Mutating a minibinder against a serine/threonine protein kinase

The surface that this binder covers, on a non-specific serine/threonine protein kinase, centres on an exposed strand whose backbone is free to pair with another. To one side, a helix and loop offer glutamates and a small hydrophobic patch. To the other lies a polar stretch of mixed charge. The 91-residue minibinder lays its second strand along the exposed one and its first helix over the patch, while its third strand and N-terminal loop face the polar stretch.

Target sequence: MEEHGNYLIKPLQVIGCGAFGRVEQIELYNTNGHKCGIYARKVLSVREELVGPIFDYDDWRRRFEREVKYQAACSHFNVVPIYIHHLNSGVPWFVMDLAITDLKKEIRSGVLSNVEKIKIVEMILSGVEFIHQKGFFHRDLKPENILRFADGMYKVSDFGLVKNKSKEAESEVLTKIAVKMGTDGYRAPEASDGIYNEKTDIYALGAIINEIKLDNLPGLSDLINKSTSYVPAGRYNSVSEMRANFNHIIKGAGL

Starting binder sequence: SKRKRLLGELIIEILESQKELTRQIMYMLRDFVKEMDRKGIDTAIDVYFDPLPGGRQKIKIKFKATDTSEAVKQMIRDVMRRIQELVKEWQ

The two are predicted to dock like this:
């Protein structure tokens, strides 16, 4: 059992791994030994084969700390909250709710109804709209980062690449080799040139909606094509505009 | 800065446990970028790791550059071939 403030943490098993983190299922207890519940804990875990050739550990640690800071600043029903964190010494980690699954797994399993897919898109757009309203860009939106919880809510996670619009370009050196987990279809073309803004997230959202495979609704393919326009100027100006268009499409179909 | 264009794409499948093979691939990519920098060629490489069942992973490597000349394209094909040869040797 690990002590942290007024809590005892018992790691149970690893339930996910990424390029710079692992997710553990944990039991949480108060110091009197009463079980508070089952949670997820994300722990900084950099793949050893990537350290040295591309990045040092301190770069990964700074990204992890930024993830915690920016995600904790976003309190919204469709953004994963952070409950407890440990950043000051040893291996950094944070605690969040235990998700049932992620959107990538649900898309692959083919179990989602058209009604469920519409609700998921609405929740994703709402969460990302809020992130942008708080002055952030997510920069790494993909189905793996959309988590489903026991209450039926879908929430945006994995803020490891989030940037603050007003604190652009803190001496962060752009590397010529970018390492990502998952598929490559969500990264806007201009991102390899170091260009990020709300429209890079809009590109990813369009790619996610396309992969969800909603029934062919009048106007939906135009929404997807506009969102994923090669040139950012051809995309929606905001997630709010994209969301309004999506709502119009759904209403026009009687849904 | 200048717009980078996708000039090459390589997809390989290896075991996640083959960490030294992965490290060697990453060193080859780093060395390629250093060579391009020495030649004044602005490049970017995107590397995607996609976990697969059975402890496998798909690694997709996308090579981008502002210089779209045949000479640069050939250098990219050469490094992709060398990576494929390395993977074959480890299989």
């Amino acid at each position: 059992m690990e002590e942290h403030g007024n809590y005892l943490i018992k790691p149970l098993q690893v339930i996910g791994c990424g390029a710079f983190g692992r997710v553990e299922q944990i039991e949480l207890y108060n110091t009197n030994g009463h079980k508070c519940g089952i949670y997820a804990r994300k722990v900084l875990s950099v793949r050893e084969e990537l350290v040295g050739p591309i990045f040092d550990y301190d770069d990964w640690r700074r990204r992890f700390e930024r993830e915690v800071k920016y995600q904790a600043a976003c309190s919204h029903f469709n953004v994963v909250p952070i409950y407890i964190h440990h950043l000051n010494s040893g291996v950094p980690w944070f605690v969040m709710d235990l998700a049932i699954t992620d959107l990538k797994k649900e898309i692959r399993s083919g179990v989602l109804s058209n009604v469920e897919k519409i609700k998921i898109v609405e929740m994703i757009l709402s969460g990302v709209e809020f992130i942008h309203q708080k002055g952030f860009f997510h920069r790494d939106l993909k189905p793996e980062n959309i988590l489903r919880f026991a209450d039926g809510m879908y929430k945006v996670s994995d803020f490891g690449l989030v940037k603050n619009k007003s604190k652009e370009a803190e001496s962060e050196v752009l590397t010529k080799i970018a390492v990502k987990m998952g598929t490559d279809g969500y990264r806007a073309p201009e991102a390899s040139d170091g260009i990020y803004n709300e429209k890079t997230d809009i590109y990813a959202l369009g790619a996610i909606i396309n992969e969800i495979k909603l029934d062919n609704l009048p106007g939906l393919s135009d929404l997807i094509n506009k969102s994923t326009s090669y040139v950012p100027a051809g995309r929606y100006n905001s997630v709010s505009e994209m969301r309004a268009n999506f709502n119009h499409i759904i209403k026009g179909a009687g849904l | 800065s200048k717009r980078k264009r996708l000039l090459g794409e390589l997809i390989i499948e290896i075991l996640e446990s083959q960490k030294e093979l992965t490290r060697q691939i990453m060193y080859m990519l780093r060395d390629f970028v250093k060579e391009m920098d020495r030649k004044g060629i602005d490049t970017a490489i995107d590397v995607y790791f996609d976990p697969l069942p059975g402890g496998r992973q798909k690694i997709k490597i996308k090579f981008k550059a502002t210089d779209t000349s045949e000479a640069v394209k050939q250098m990219i094909r050469d490094v992709m071939r060398r990576i494929q040869e390395l993977v074959k040797e480890w299989q």

Every structure and binding effect described here is computed, and none is measured. Each variant is made from the best design so far, the incumbent, and compared with it.

Q: What happens when two binder loop residues change together, Arg3 to Trp and Asp42 to Trp?

A: The variant is predicted to bind worse. Arg3 gives up a salt bridge with target Asp193 and contact with Tyr230, and its replacement rests against target Glu190 and Pro232. Asp42 gives up a salt bridge with target Lys176, and Trp42 finds no lasting partner. Added bulk seems a poor exchange for two charge pairs, though we cannot divide the blame.

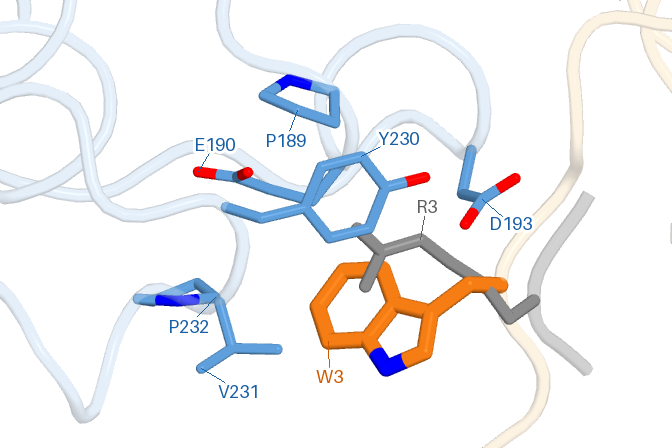
Arg3 to Trp, with the old side chain gray, the new one orange and target residues, including Glu190, Asp193, Tyr230 and Pro232, blue. Here and below, any dashes link polar atoms that lie close in one sampled model; a bond that most other predictions lack is treated as absent in the text.

Q: What about Phe49 to Leu, in the binder's second strand?

A: Predicted binding is about the same, so the incumbent stays. Leucine no longer reaches target Arg47 and Leu50, but keeps the packing against target Val179 and Met181 and the backbone hydrogen bonds to Lys180 and Gly182. Binder Val47 and Tyr48 also gain contacts. The ring's extra reach appears dispensable.

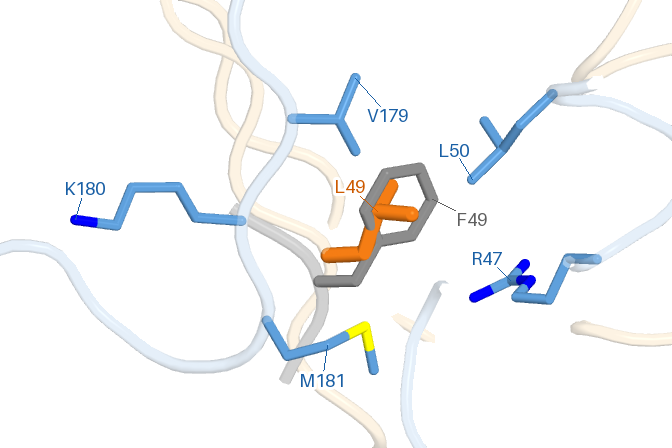
Phe49 to Leu beside target Arg47, Leu50, Val179 and Met181.

Q: Suppose we combine Arg23 to Met and Leu29 to Arg in the binder's first helix with Val47 to Pro in its second strand?

A: This variant is predicted to bind far worse, and the complex is too uncertain to read new contacts from. In the incumbent, Arg23 lies against target Glu49, Leu29 grazes target Ile177, and Val47 pairs its backbone with target Ala178 and Lys180. Proline lacks the amide hydrogen that such pairing needs, making it the natural suspect, although the helix mutations may contribute.

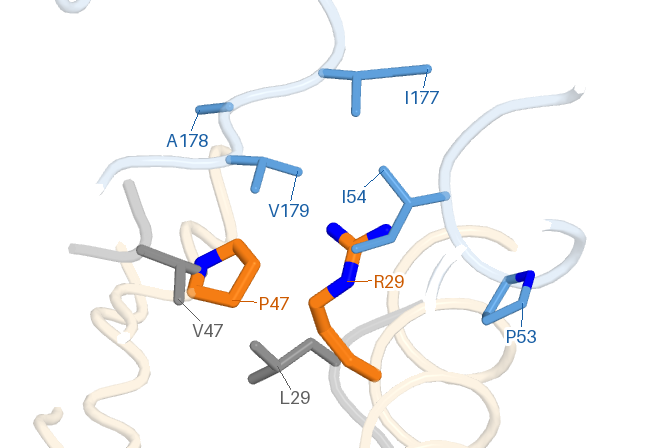
Val47 to Pro and Leu29 to Arg, with target Pro53, Ile54, Ile177, Ala178 and Val179.

Q: How does the binder fare with Asp50 to Glu in the second strand and Lys64 to Phe in the third?

A: There is no clear change in predicted binding, and the variant is set aside. Asp50 forms a salt bridge with target Lys104 and touches Gly182, whereas Glu50 only brushes target Thr183. Phe64 stays against target Ser192 while removing a positive charge from beside target Arg187. A loss and a gain may be cancelling.

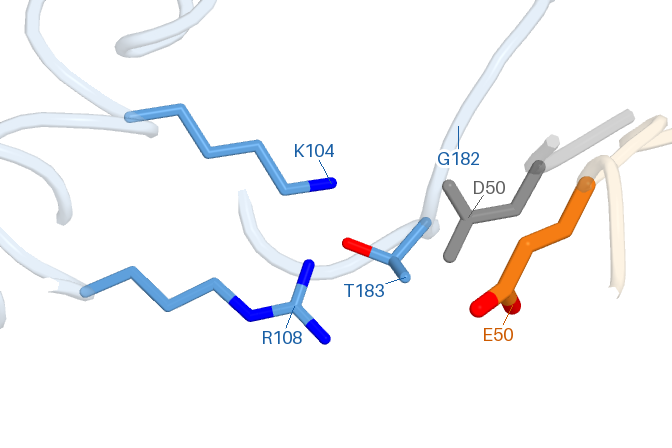
Asp50 to Glu near target Lys104, Gly182 and Thr183.

Q: And Lys62 to Asn alone, in the binder's third strand?

A: It is predicted to bind worse. The lysine lies against target Asp184 and forms a salt bridge with it, while the shorter, neutral asparagine holds no consistent contact. New polar contacts from binder Asp46, Tyr48 and Lys64 do not make up the difference, which suggests that a long, positive side chain suits this acidic spot.

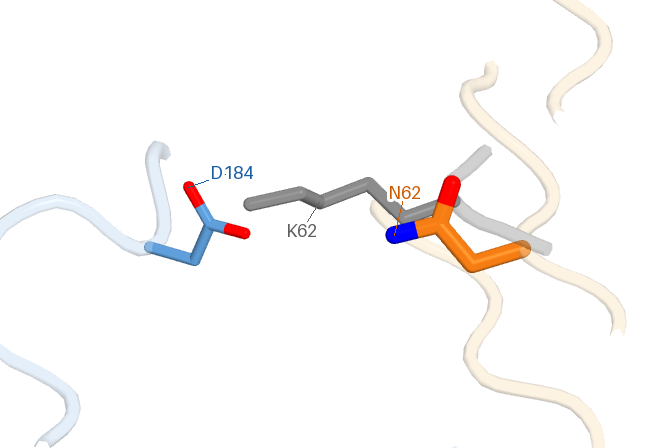
Lys62 to Asn opposite target Asp184.

Q: What comes of pairing Phe49 to Met with Lys64 to Phe in the binder's strands?

A: The pair is predicted to bind better and becomes the incumbent. Met49 lets go of target Arg47 and Leu50 but retains the backbone pairing and the packing against target Val179 and Met181, and binder Val47 now meets Val179 too. Phe64 keeps contact with target Ser192 without the lysine's charge near Arg187. Either flexible packing or relief of repulsion could explain the gain, since neither mutation is tested alone.

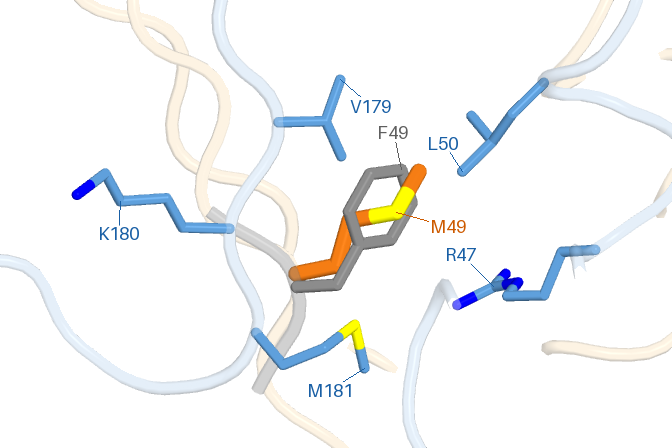
Phe49 to Met among target Arg47, Leu50, Val179 and Met181.

Q: Where do we land with Arg3 to Ser in the binder's loop, Tyr27 to Trp in its first helix and Met49 back to Phe?

A: Predicted binding stays roughly level, and none of these is kept. Arg3 makes only glancing contacts in this incumbent, as does Ser3. Trp27 adds target Gly52 to the tyrosine's contact with Pro53. Phe49 regains target Arg47 and Leu50, while binder Val47 loses target Val179. Unless the effects offset one another, methionine has little advantage over phenylalanine.

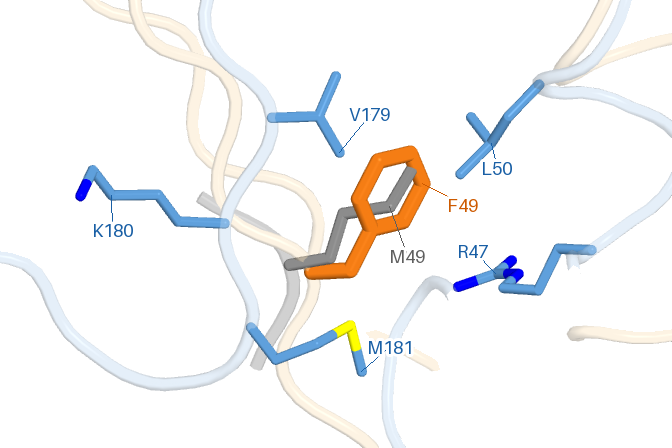
Met49 to Phe with target Arg47, Leu50, Val179 and Met181.

Q: What does Met49 to Tyr do by itself in the binder?

A: It makes little predicted difference, so Met49 remains. Tyrosine keeps the strand contacts, reaches target Gly18, Ala19 and Leu50, and hydrogen bonds to the backbone of that alanine. Meanwhile binder Arg23, Arg30 and Asp50 lose contacts. A side chain that touches more of the target need not improve the whole interface.

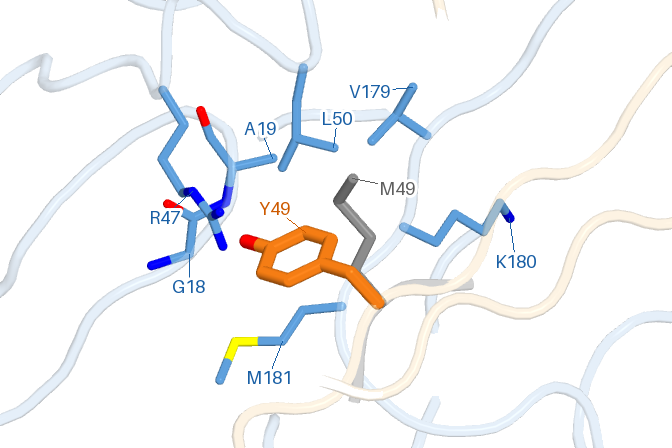
Met49 to Tyr alongside target Gly18, Ala19, Leu50, Val179 and Met181.

Q: Next door in the binder's second strand, what is the effect of Tyr48 to Phe?

A: The variant is predicted to bind better, and Phe48 is carried forward. Both rings lie against target Lys180, Thr183 and Asp184, but phenylalanine exchanges contact with target Gly182 for Arg187. Only a hydroxyl has gone, so perhaps the plain ring settles more easily against the carbon portions of these side chains, with no polar group to accommodate.

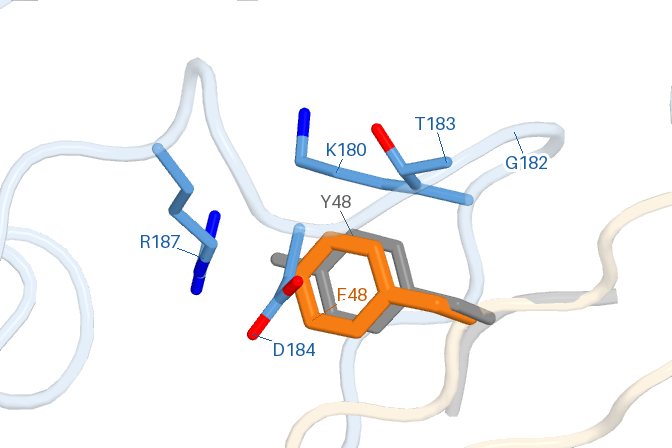
Tyr48 to Phe amid target Lys180, Thr183, Asp184 and Arg187.

Q: How about Arg3 to Lys, Lys19 to Ala and Val47 to Ala, spread over the binder's loop, helix and strand?

A: Together they give a design predicted to bind worse. Ala19 loses the lysine's salt bridge with target Glu49 and its packing against Glu48. Ala47 keeps the backbone pairing but no longer reaches target Val179. Lys3 rests on target Tyr230, which the arginine only skims. The two truncations are plausible causes, though their effects cannot be separated.

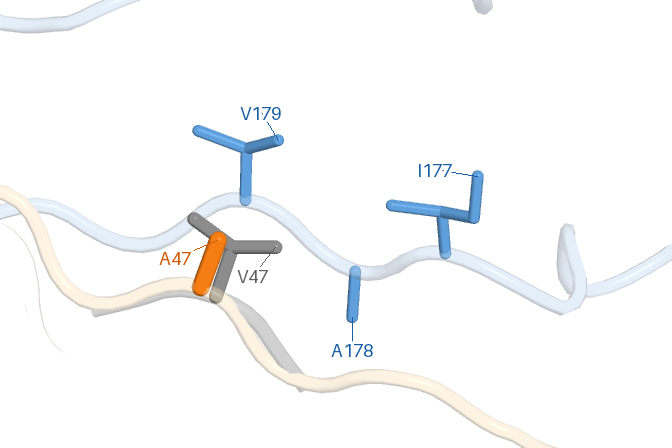
Val47 to Ala across from target Ile177, Ala178 and Val179.

Q: What should we expect from Lys4 to Ala, in the binder's N-terminal loop?

A: This single mutant is predicted to bind far worse. Lys4 holds target Asp193 through a salt bridge, packing and a backbone hydrogen bond, whereas Ala4 makes only faint contact with target Ser192 and Asp193. Because even the backbone bond disappears, the side chain probably helps to hold the loop in position.

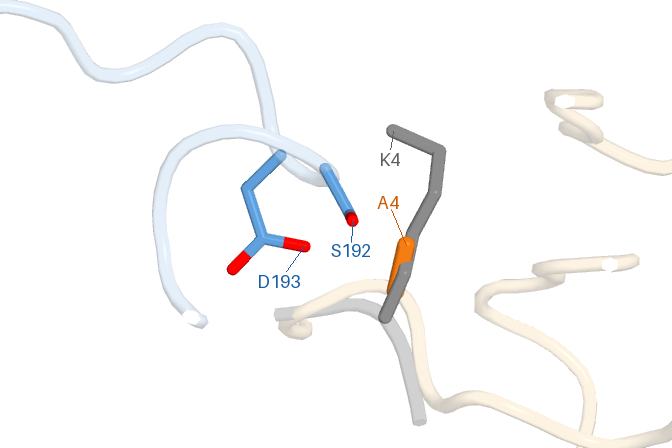
Lys4 to Ala next to target Ser192 and Asp193.

Q: What if the binder's Asp50 to Glu mutation returns, this time alone?

A: Now the variant is predicted to bind worse. The salt bridge with target Lys104 again disappears, and Glu50 merely grazes target Gly182 and Thr183. The charge is unchanged, so the extra methylene presumably spoils the fit. This also supports the idea that Phe64 masks a cost in the earlier pairing.

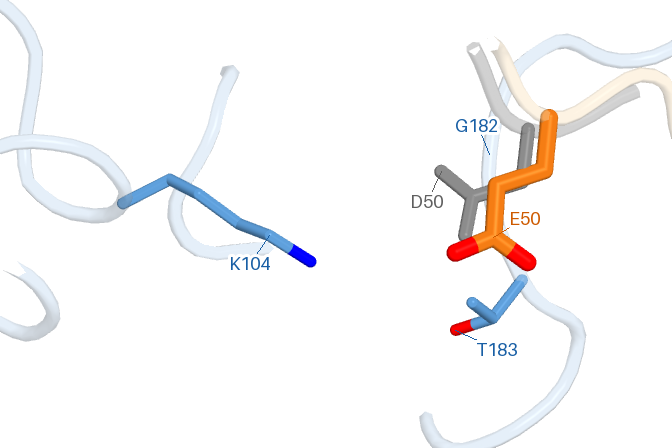
Asp50 to Glu with target Lys104, Gly182 and Thr183.

Q: What follows from Lys4 to Asn in the binder's loop, with Arg23 to Lys and Met26 to Leu in its first helix?

A: We get a new incumbent, predicted to bind better. Asn4 loses the salt bridge but keeps the packing and backbone bond to target Asp193, adding hydrogen bonds to that aspartate and the backbone of target Ser192. Lys23 stays on target Glu49, gains Pro53, and shifts the arginine's hydrogen bond from the backbone of target Glu48 to that of Val51. Leu26 keeps target Pro53 but releases Leu50 and Ile54. No mutation earns sole credit, but hydrogen bonding seems able to replace charge at position 4.

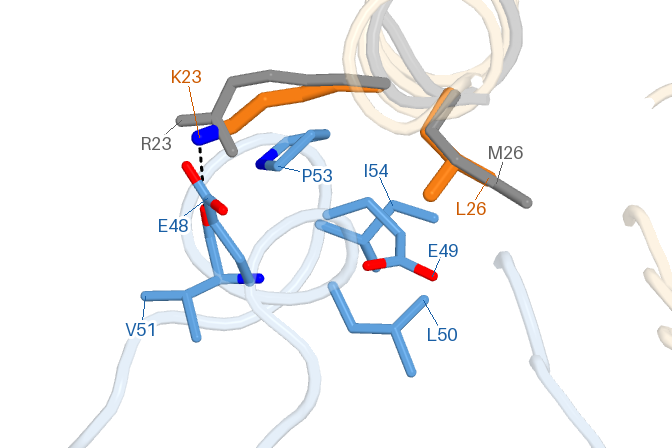
Arg23 to Lys and Met26 to Leu, with target Glu48, Glu49, Leu50, Val51, Pro53 and Ile54.

Q: How does the binder respond to Arg3 to Gln in the loop and Lys23 to Val in the helix?

A: It is predicted to bind far worse. In this incumbent Arg3 lies against target Glu190 and forms a salt bridge with Asp193, which Gln3 scarcely reaches. Val23 keeps target Glu49 but loses Pro53 and the hydrogen bond to Val51. Both mutations remove positive charge near acidic residues, and valine is a poor helix former, so either could contribute.

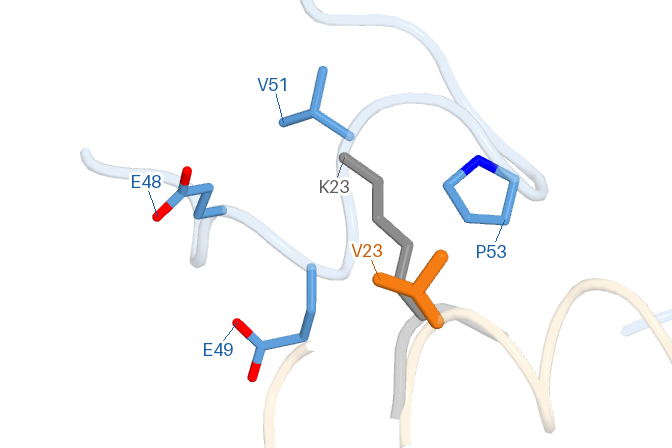
Lys23 to Val facing target Glu48, Glu49, Val51 and Pro53.

The best design overall carries Lys4 to Asn, Arg23 to Lys, Met26 to Leu, Tyr48 to Phe, Phe49 to Met and Lys64 to Phe, and is predicted to bind far better than the start.

Final binder sequence: SKRNRLLGELIIEILESQKELTKQILYMLRDFVKEMDRKGIDTAIDVFMDPLPGGRQKIKIKFFATDTSEAVKQMIRDVMRRIQELVKEWQ

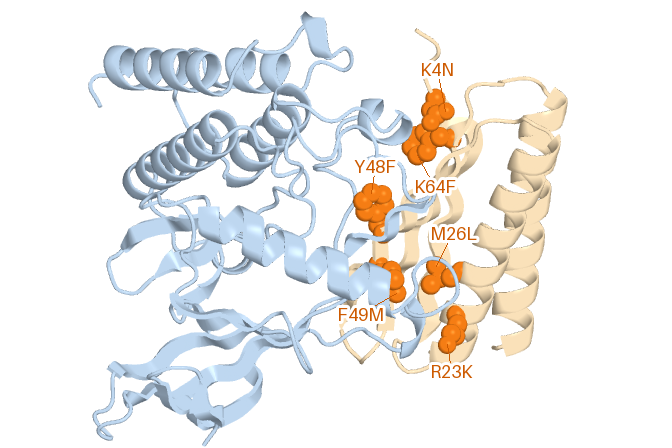
The whole final complex, with the target pale blue, the binder pale orange and side chains that differ from the start as orange spheres.

So what does this target want from a binder? The predictions favor a strand that pairs, through binder positions 45, 47 and 49, with the target backbone from Lys176 to Gly182. Along it they favor valine at 47, phenylalanine over tyrosine at 48, and aspartate over glutamate at 50, although the final model lacks that aspartate's salt bridge. Position 49 accepts several sizeable side chains that cover target Val179 and Met181.

Around that strand, the favored design sets binder Lys62 against target Asp184, an uncharged residue at 64 near target Arg187, and acidic residues by target Lys176. Its helix offers long, positive side chains at 19 and 23 to target Glu49 and hydrophobic ones to target Pro53. Binder position 4 appears to need a polar side chain that can hold target Asp193. The predictions argue against alanine there and, less certainly because the mutations come in groups, against proline in the pairing strand or trading charged contacts for hydrophobic ones.